Editing a helical minibinder against an SRPBCC family protein

Our target is an SRPBCC family protein from an Actinomycetes bacterium: MTAPDVNVQTNITGKAIDVWSAVADPRRITEWSPESASVRCEVEGTLPVGATFSGSNRNGRRQWSTKCRVIESEPGRAFAFDVTFKGMAVARWRYEITDGPDGVCVEEQWWECRGVFLRLMGPLGTGVSDRRAHNEAGMKVTLAALKADMEA

Our starting design is a minibinder of 85 residues: NEEEEMEELEEELFKLFIEADRLYEEVRKLKEKEGPDSNSPELRRLKRELMKVMRRIMKKVKRPKNVIIKIAAMLLYKAVLKLVQ

Folding the sequences together gives this model.
């Protein structure tokens, strides 16, 4: 697995399994992620490898739907999924949890997976011209929200 | 009905976009491997296949009302022309 295009981290006071259980339950994505509007998944709780879910995403007045497939689900350690749009690769997302000061260190990782068509179409459909910078900002917001939630 | 026809057309277009993405990347990689002045038989074959897919996209994209798809197809076509020359 290559290095992520963006990698952000935060320290969270708490147990690894609790933080993992939160991020491995994609229905909770809308609680932290600024671009996620809703998630549809038939399975309750944490998802195993191969499980699928769909997301409704929003940026301003622009909305679009994506499909996701879990590729890694290791309790207390990692959760990852691939994102597609109408069968075309979009991104890979990964959460990695390791020991840290007074709790755990949580890394949120993102890979650009779009081919030429979606890289050209993305700005028109989502309103985002610099997807890396936009996602890095959103990832920091997501981790801050997750931290606040886990430490409450 | 009209809604079903549009959905089928969009599905056909996205299958073509997926194929164009694949061929674009294959051409790009082969040009990188062989050098900027390459004109190998395999490179010519991939370029022809990519152009065939692009012509089908441009023909089919005239039917849908979705302006975003039309613009994306035009931008893709320009990128492909730059790549294959």
């Amino acid at each position: 697995m290559t290095a992520p295009d963006v990698n952000v981290q935060t320290n969270i006071t708490g147990k690894a399994i609790d933080v993992w259980s939160a991020v491995a339950d994609p229905r909770r994505i809308t609680e932290w992620s600024p671009e996620s509007a809703s998630v549809r998944c038939e399975v309750e709780g944490t998802l195993p490898v191969g499980a699928t879910f769909s997301g409704s995403n929003r940026n301003g007045r622009r909305q679009w739907s994506t499909k996701c497939r879990v590729i890694e689900s290791e309790p207390g350690r990692a959760f990852a999924f691939d994102v597609t749009f109408k069968g075309m690769a979009v991104a890979r997302w990964r959460y990695e949890i390791t020991d840290g000061p007074d709790g755990v260190c949580v890394e949120e990782q993102w890979w650009e997976c779009r081919g030429v068509f979606l890289r050209l179409m993305g700005p028109l459909g989502t309103g985002v011209s610099d997807r890396r910078a936009h996602n890095e900002a959103g990832m920091k917001v997501t981790l801050a929200a997750l931290k606040a939630d886990m430490e409450a | 009905n009209e809604e079903e026809e549009m959905e089928e057309l969009e599905e056909e277009l996205f299958k073509l976009f997926i194929e164009a993405d694949r061929l674009y990347e294959e051409v790009r990689k082969l040009k990188e491997k062989e050098g900027p002045d390459s004109n190998s038989p395999e490179l010519r074959r991939l370029k022809r296949e990519l152009m065939k897919v692009m012509r089908r996209i441009m023909k089919k994209v005239k039917r849908p009302k979705n302006v975003i798809i039309k613009i994306a197809a035009m931008l893709l076509y320009k990128a492909v022309l730059k790549l294959v020359q």

The site is a largely greasy patch on the target, made of helical residues V116, F117, L120, M121, L124 and G125, strand residues F85 and M88, and loop residues K86, G87 and G115. The binder faces it with F14, F17, I18, D21 and Y24 from helix 1, and I68, I71, A72, L75 and L76 from helix 3. Every structure and every change in binding here comes from computation, with nothing measured at the bench. Each round edits the current lead and is compared with it.

We begin with V27I and E32A, in the binder's helix 1, where neither old residue keeps in contact with the target. Applied to this binder, the pair is predicted to be beneficial for binding, and both edits are carried forward. The new residues don't reach the target either, but the binder's F17 now rests on target M88, and its I68 on target M121. Alanine favors helices, so the binder may be settling differently, though we can't credit either edit alone.

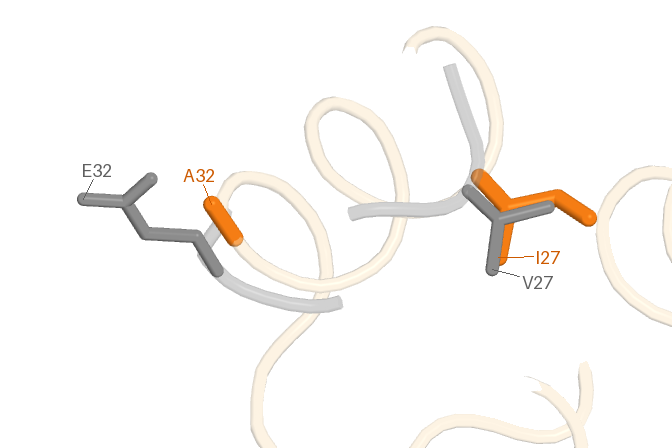
V27I and E32A, with no target residue near enough to draw; in the close-ups, old side chains are gray, new ones orange and target residues blue. Only one of the repeated predictions is pictured each time, with dashes for its possible hydrogen bonds; some don't hold up in repeat predictions, and the text doesn't count them.

Round two is I68F, in helix 3, where the isoleucine lies against the target's M121, L124 and G125. Applied to the current lead, it disfavors predicted binding. Phenylalanine keeps only M121, and the binder's F17, L75 and L76 let go of target M88, L120 and V116, respectively. A rigid ring probably fits poorly this close to the target helix.

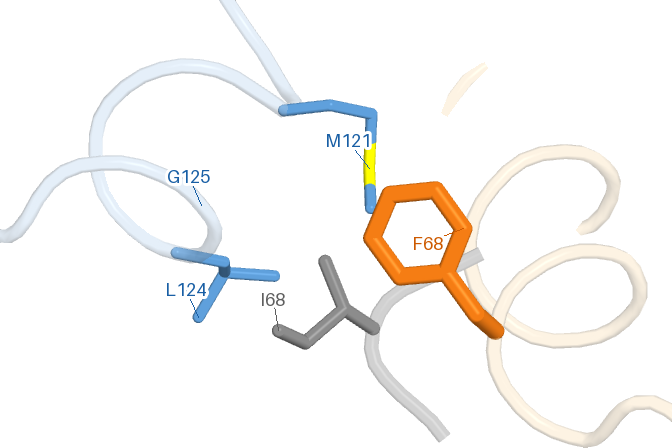
I68F with target M121, L124 and G125.

Round three combines F17E and Y24D in helix 1. The phenylalanine sits on target M88 and F117, and the tyrosine on target V116. Judged against the current lead, the pair confers greatly diminished predicted binding. No reliable bound arrangement emerges. Burying carboxylates against greasy side chains is costly, which is a likely explanation.

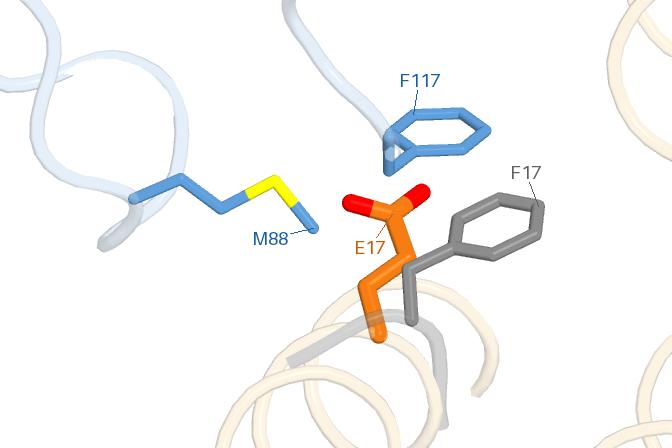
F17E, overlaid on the earlier design's pose, with target M88 and F117.

Next come A72V and L76Q in helix 3. The alanine meets target F117 and M121, while the leucine covers target V116, F117 and L120. What these edits are predicted to do to binding is weaken it sharply. The binder can't be placed with confidence. Extra bulk at 72 or a polar amide at 76 could each be responsible.

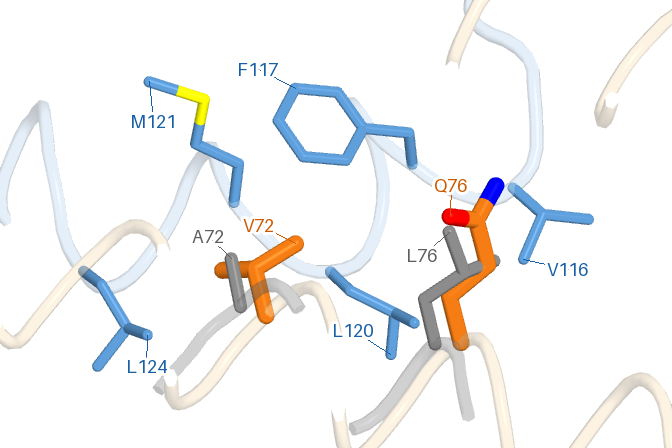
A72V and L76Q with target V116, F117, L120, M121 and L124.

Round five pairs F17I with I68A, replacing the binder's ring on target M88 and F117 and its isoleucine on target M121, L124 and G125. The pair is predicted to be about neutral for binding, so we keep the current lead. I17 holds on to F117 but not M88, and A68 only grazes M121 and L124. Apparently these positions can accept smaller nonpolar side chains, at least in this combination.

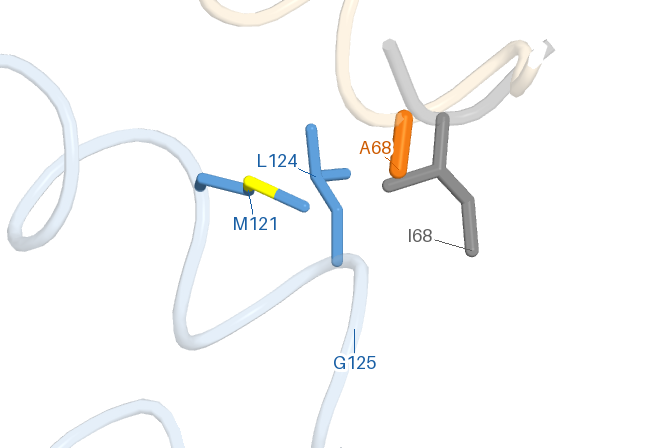
I68A with target M121, L124 and G125.

In round six we have A72K and L76F, at the helix 3 positions that share target F117, with A72 also touching M121 and L76 touching V116 and L120. Applied to the current lead, they strongly disfavor binding in the prediction. There is no trustworthy complex to inspect. A long, charged lysine seems ill suited to a nonpolar pocket, and the ring may add crowding.

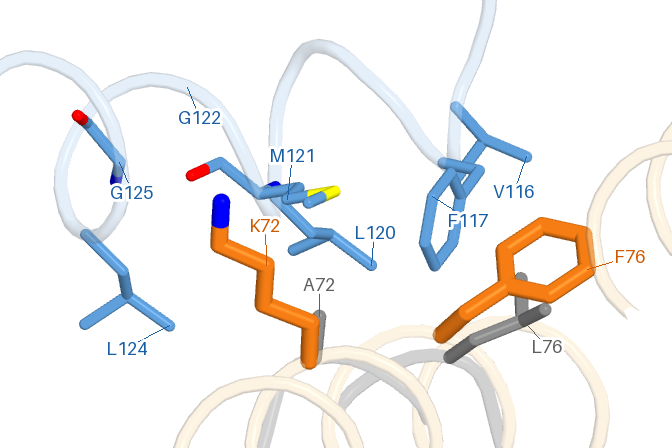
A72K and L76F, overlaid on the earlier design's pose, with target V116, F117, L120, M121, G122, L124 and G125.

Round seven takes A72V by itself, replacing the methyl group that meets target F117 and M121. Judged against the current lead, it confers much poorer predicted binding. Valine touches the same residues, but the binder's F17 comes off target M88, I68 off M121 and I71 off L124. The branched side chain probably acts as a wedge, holding its neighbors away from the target. This edit alone could account for round four.

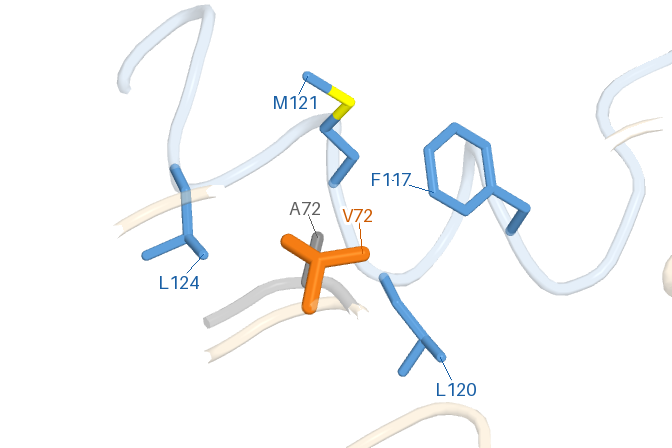
A72V with target F117, L120, M121 and L124.

Round eight brings D21N and P64L. The binder's D21, in helix 1, leans on target F117 and hydrogen bonds to its backbone, while P64 is in a loop with no lasting target contact. The expected effect on binding is to weaken it severely. No convincing pose is found. Asparagine is similar in size to aspartate but lacks its charge, so it may be a poorer partner for that backbone, although the loop edit could also contribute.

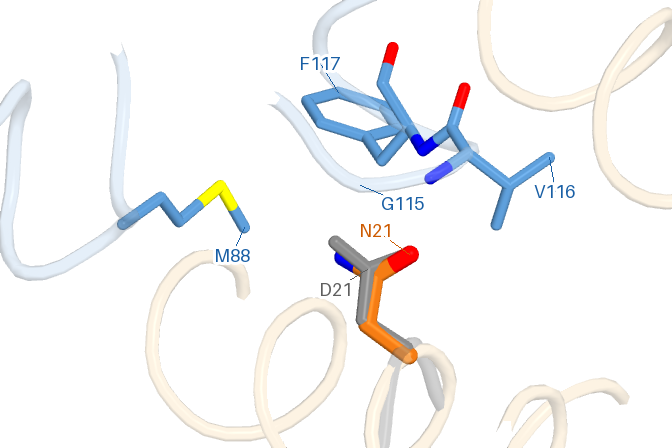
D21N, overlaid on the earlier design's pose, with target M88, G115, V116 and F117.

Now consider F17V and Y24H, replacing the helix 1 rings that rest on target M88 and F117 and on target V116. Applied to this binder, they are predicted to be highly detrimental. The binder's placement becomes uncertain. Since isoleucine was tolerated at 17 in round five, valine may be just too short, or the more polar histidine may cover V116 poorly.

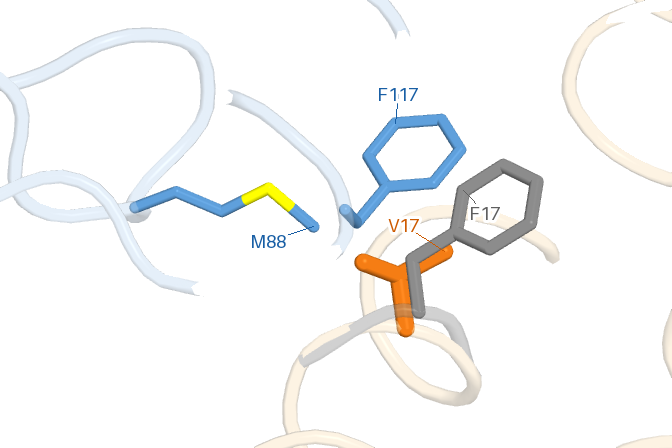
F17V, overlaid on the earlier design's pose, with target M88 and F117.

Round ten joins F17D to A72V. Both old residues touch target F117, with F17 also on M88 and A72 on M121. Applied to the current lead, the pair heavily disfavors predicted binding, and yields no dependable pose. A72V is already costly alone, so we learn little about the aspartate.

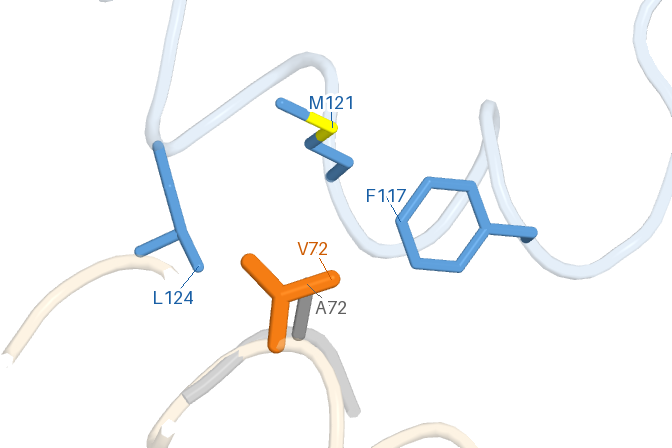
A72V, overlaid on the earlier design's pose, with target F117, M121 and L124.

Round eleven is A72L, again at the alanine facing target F117 and M121. Judged against the current lead, it confers far weaker modelled binding. Leucine keeps both partners, and the binder's E25 now touches target G115, hydrogen bonds to the V116 backbone and forms a salt bridge with R119. Yet the binder's F17, I68 and I71 lose the same contacts as with valine. Bulk at 72 seems to shift the binder, and the new polar contacts don't make up for it.

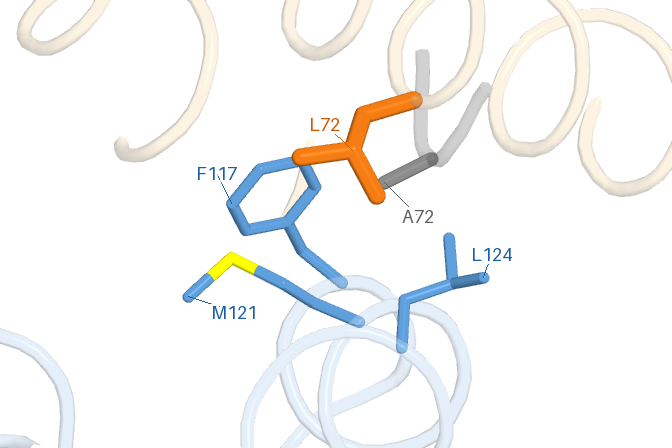
A72L with target F117, M121 and L124.

Round twelve edits helix 3 with I68L and L76E. The isoleucine lies on target M121, L124 and G125, and the leucine on target V116, F117 and L120. What the pair does to predicted binding is weaken it greatly. No clear binding mode survives. Putting a charge on that greasy surface is the likelier cause, though neither edit is isolated.

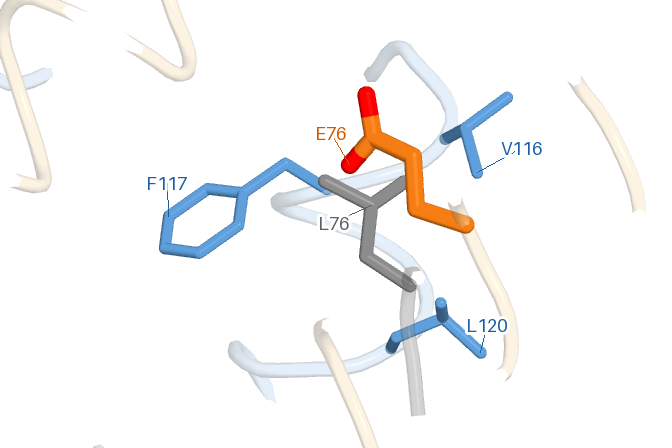
L76E with target V116, F117 and L120.

In round thirteen the edits are I18R and D37G. The binder's I18, in helix 1, touches target M88, and D37 lies in a loop without steady target contact. Together they are predicted to be beneficial for binding, and both join the current lead. R18 lies along target G87 and M88 and hydrogen bonds to the backbone of K86, while G37 stays clear of the target. Arginine plausibly suits this rim, with a nonpolar stem for the methionine and a polar tip for the loop, but the glycine may help too.

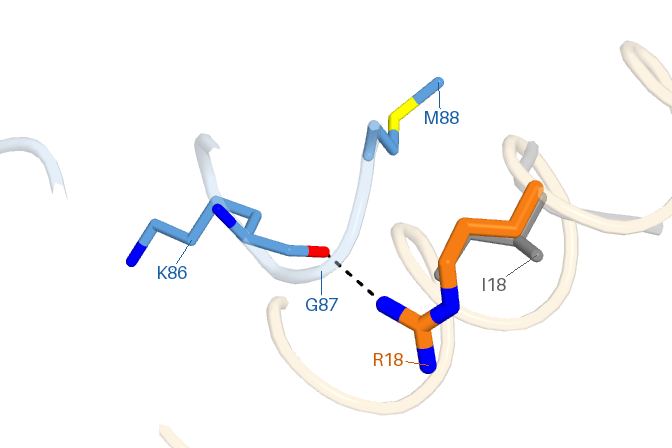
I18R with target K86, G87 and M88.

Round fourteen is D21Y alone. The binder's aspartate nestles against target G115 and F117 and hydrogen bonds to the F117 backbone. Applied to the current lead, the edit strongly disfavors computed binding. The binder finds no well-defined seat. A bulky tyrosine probably can't reproduce that close backbone contact, and the asparagine result is consistent with a need for a small, charged acceptor here.

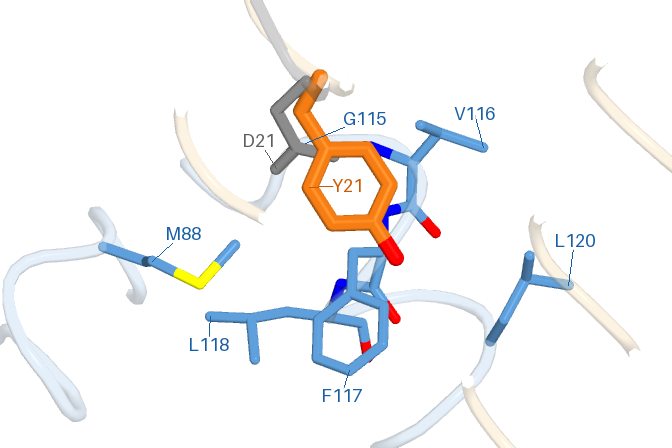
D21Y, overlaid on the earlier design's pose, with target M88, G115, V116, F117, L118 and L120.

Round fifteen is P64V, at the binder's loop proline, which has no regular contact with the target. Judged against the current lead, it confers improved predicted binding, and we carry it forward. Valine doesn't engage the target either, so the contacts don't explain the gain. Perhaps it changes how the loop leads into helix 3.

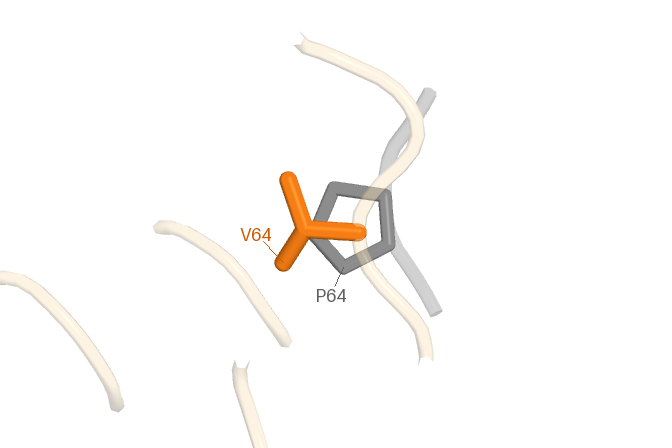
P64V, with no target residue near enough to draw.

Round sixteen combines I68D and A73R in helix 3. The isoleucine rests on target M121, L124 and G125, and the alanine just brushes target F117. The predicted effect is to weaken binding by a wide margin. Neither new residue holds a target contact. The binder's D21 gains a hydrogen bond to the target's V116 backbone, but F14 leaves target F85, F17 leaves M88 and L76 leaves F117. Charge beside this nonpolar patch probably unsettles both helices.

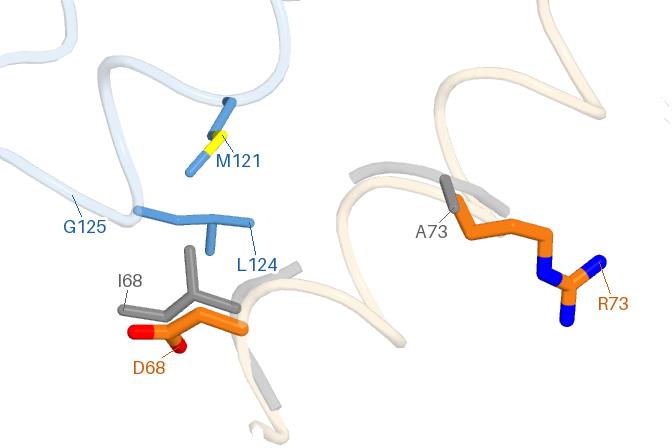
I68D and A73R with target M121, L124 and G125.

Next are F17K and I71F, replacing the helix 1 ring on target M88 and F117 and the helix 3 isoleucine on target L124. Applied to this binder, they are predicted to be very detrimental. The complex is too uncertain to read. Lysine would bring charge into a greasy contact, though we can't separate that from the added bulk at 71.

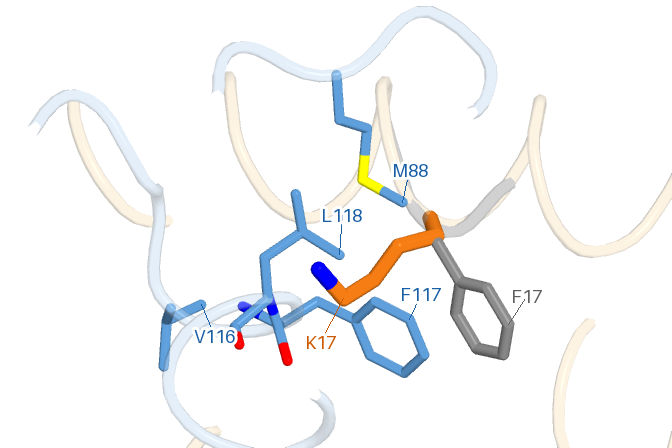
F17K, overlaid on the earlier design's pose, with target M88, V116, F117 and L118.

Round eighteen has I68V and A72M, whose old residues share target M121, with I68 also on L124 and G125 and A72 on F117. Applied to the current lead, they markedly disfavor predicted binding. V68 only skims L124, while M72 keeps the alanine's partners. The binder's D21 adds a hydrogen bond to the target's V116 backbone, but F14 loses target F85, M88 and M121. Given the earlier results at 72, methionine's size is the main suspect.

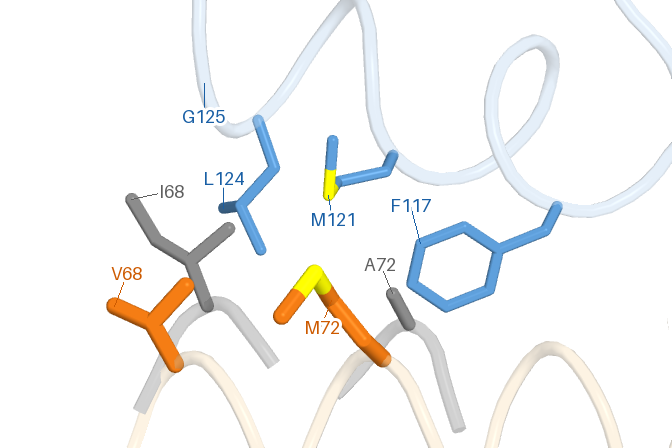
A72M and I68V with target F117, M121, L124 and G125.

Round nineteen is F17S alone, replacing the binder's ring on target M88 and F117. Judged against the current lead, it confers greatly reduced predicted binding. Serine still touches F117 but not M88, and the binder's F14 slips off target F85, although D21 gains a hydrogen bond to the V116 backbone and I69 reaches M121. Isoleucine also gave up M88 and was tolerated, so what serine lacks is probably nonpolar bulk.

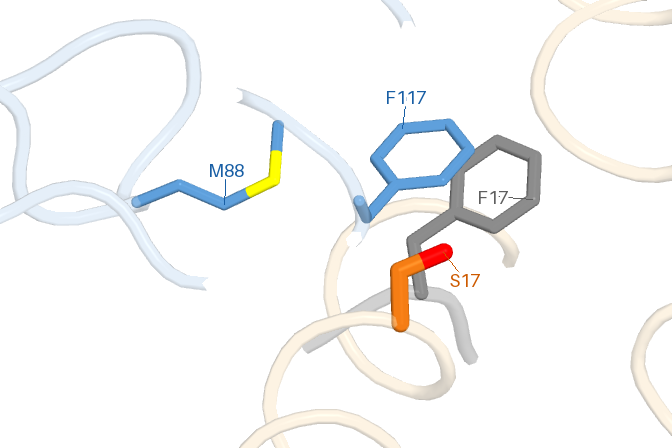
F17S with target M88 and F117.

The best design overall comes from round fifteen and carries I18R, V27I, E32A, D37G and P64V: NEEEEMEELEEELFKLFREADRLYEEIRKLKAKEGPGSNSPELRRLKRELMKVMRRIMKKVKRVKNVIIKIAAMLLYKAVLKLVQ

It is predicted to bind far better than the starting design, with a confidently modelled interface, even though R18 is the only new residue that touches the target.

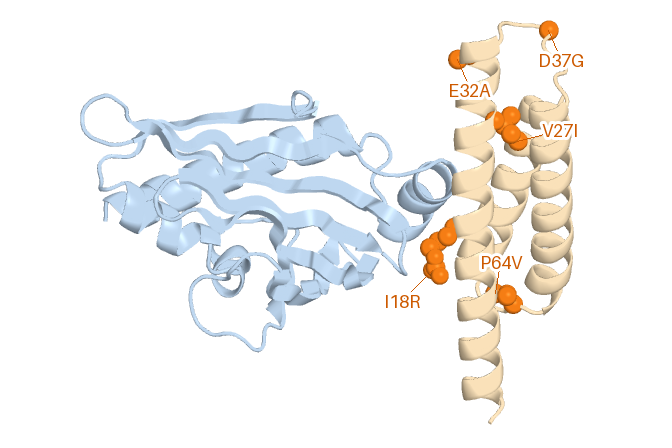
The whole final complex, with the target pale blue, the binder pale orange and side chains that differ from the start as orange spheres.

So what does this target want? The predictions favor a close nonpolar fit around its F117 and M121. On the binder's helix 1, that means a sizable greasy residue at 17, phenylalanine or possibly isoleucine, and aspartate at 21 to hydrogen bond with the target's F117 backbone. F14, never edited, spans target F85, K86, M88, F117 and M121, and Y24, edited only in pairs, covers V116. At the rim, arginine at 18 reaches the target's K86 backbone, though its benefit was seen only together with D37G.

On helix 3, the predictions favor alanine at 72, where every larger residue tried came with a large loss. Position 68 suits isoleucine and may accept alanine, but fares worse with phenylalanine. I71, L75 and L76 complete the aliphatic surface against target L124, L120, V116 and F117. The things to avoid are bulk at 72, replacing D21, and polar or charged side chains at 17, 68 and 76, bearing in mind that much of the evidence on polarity comes from paired edits. With that core intact, the predicted gains come from the rim and from positions that never touch the target.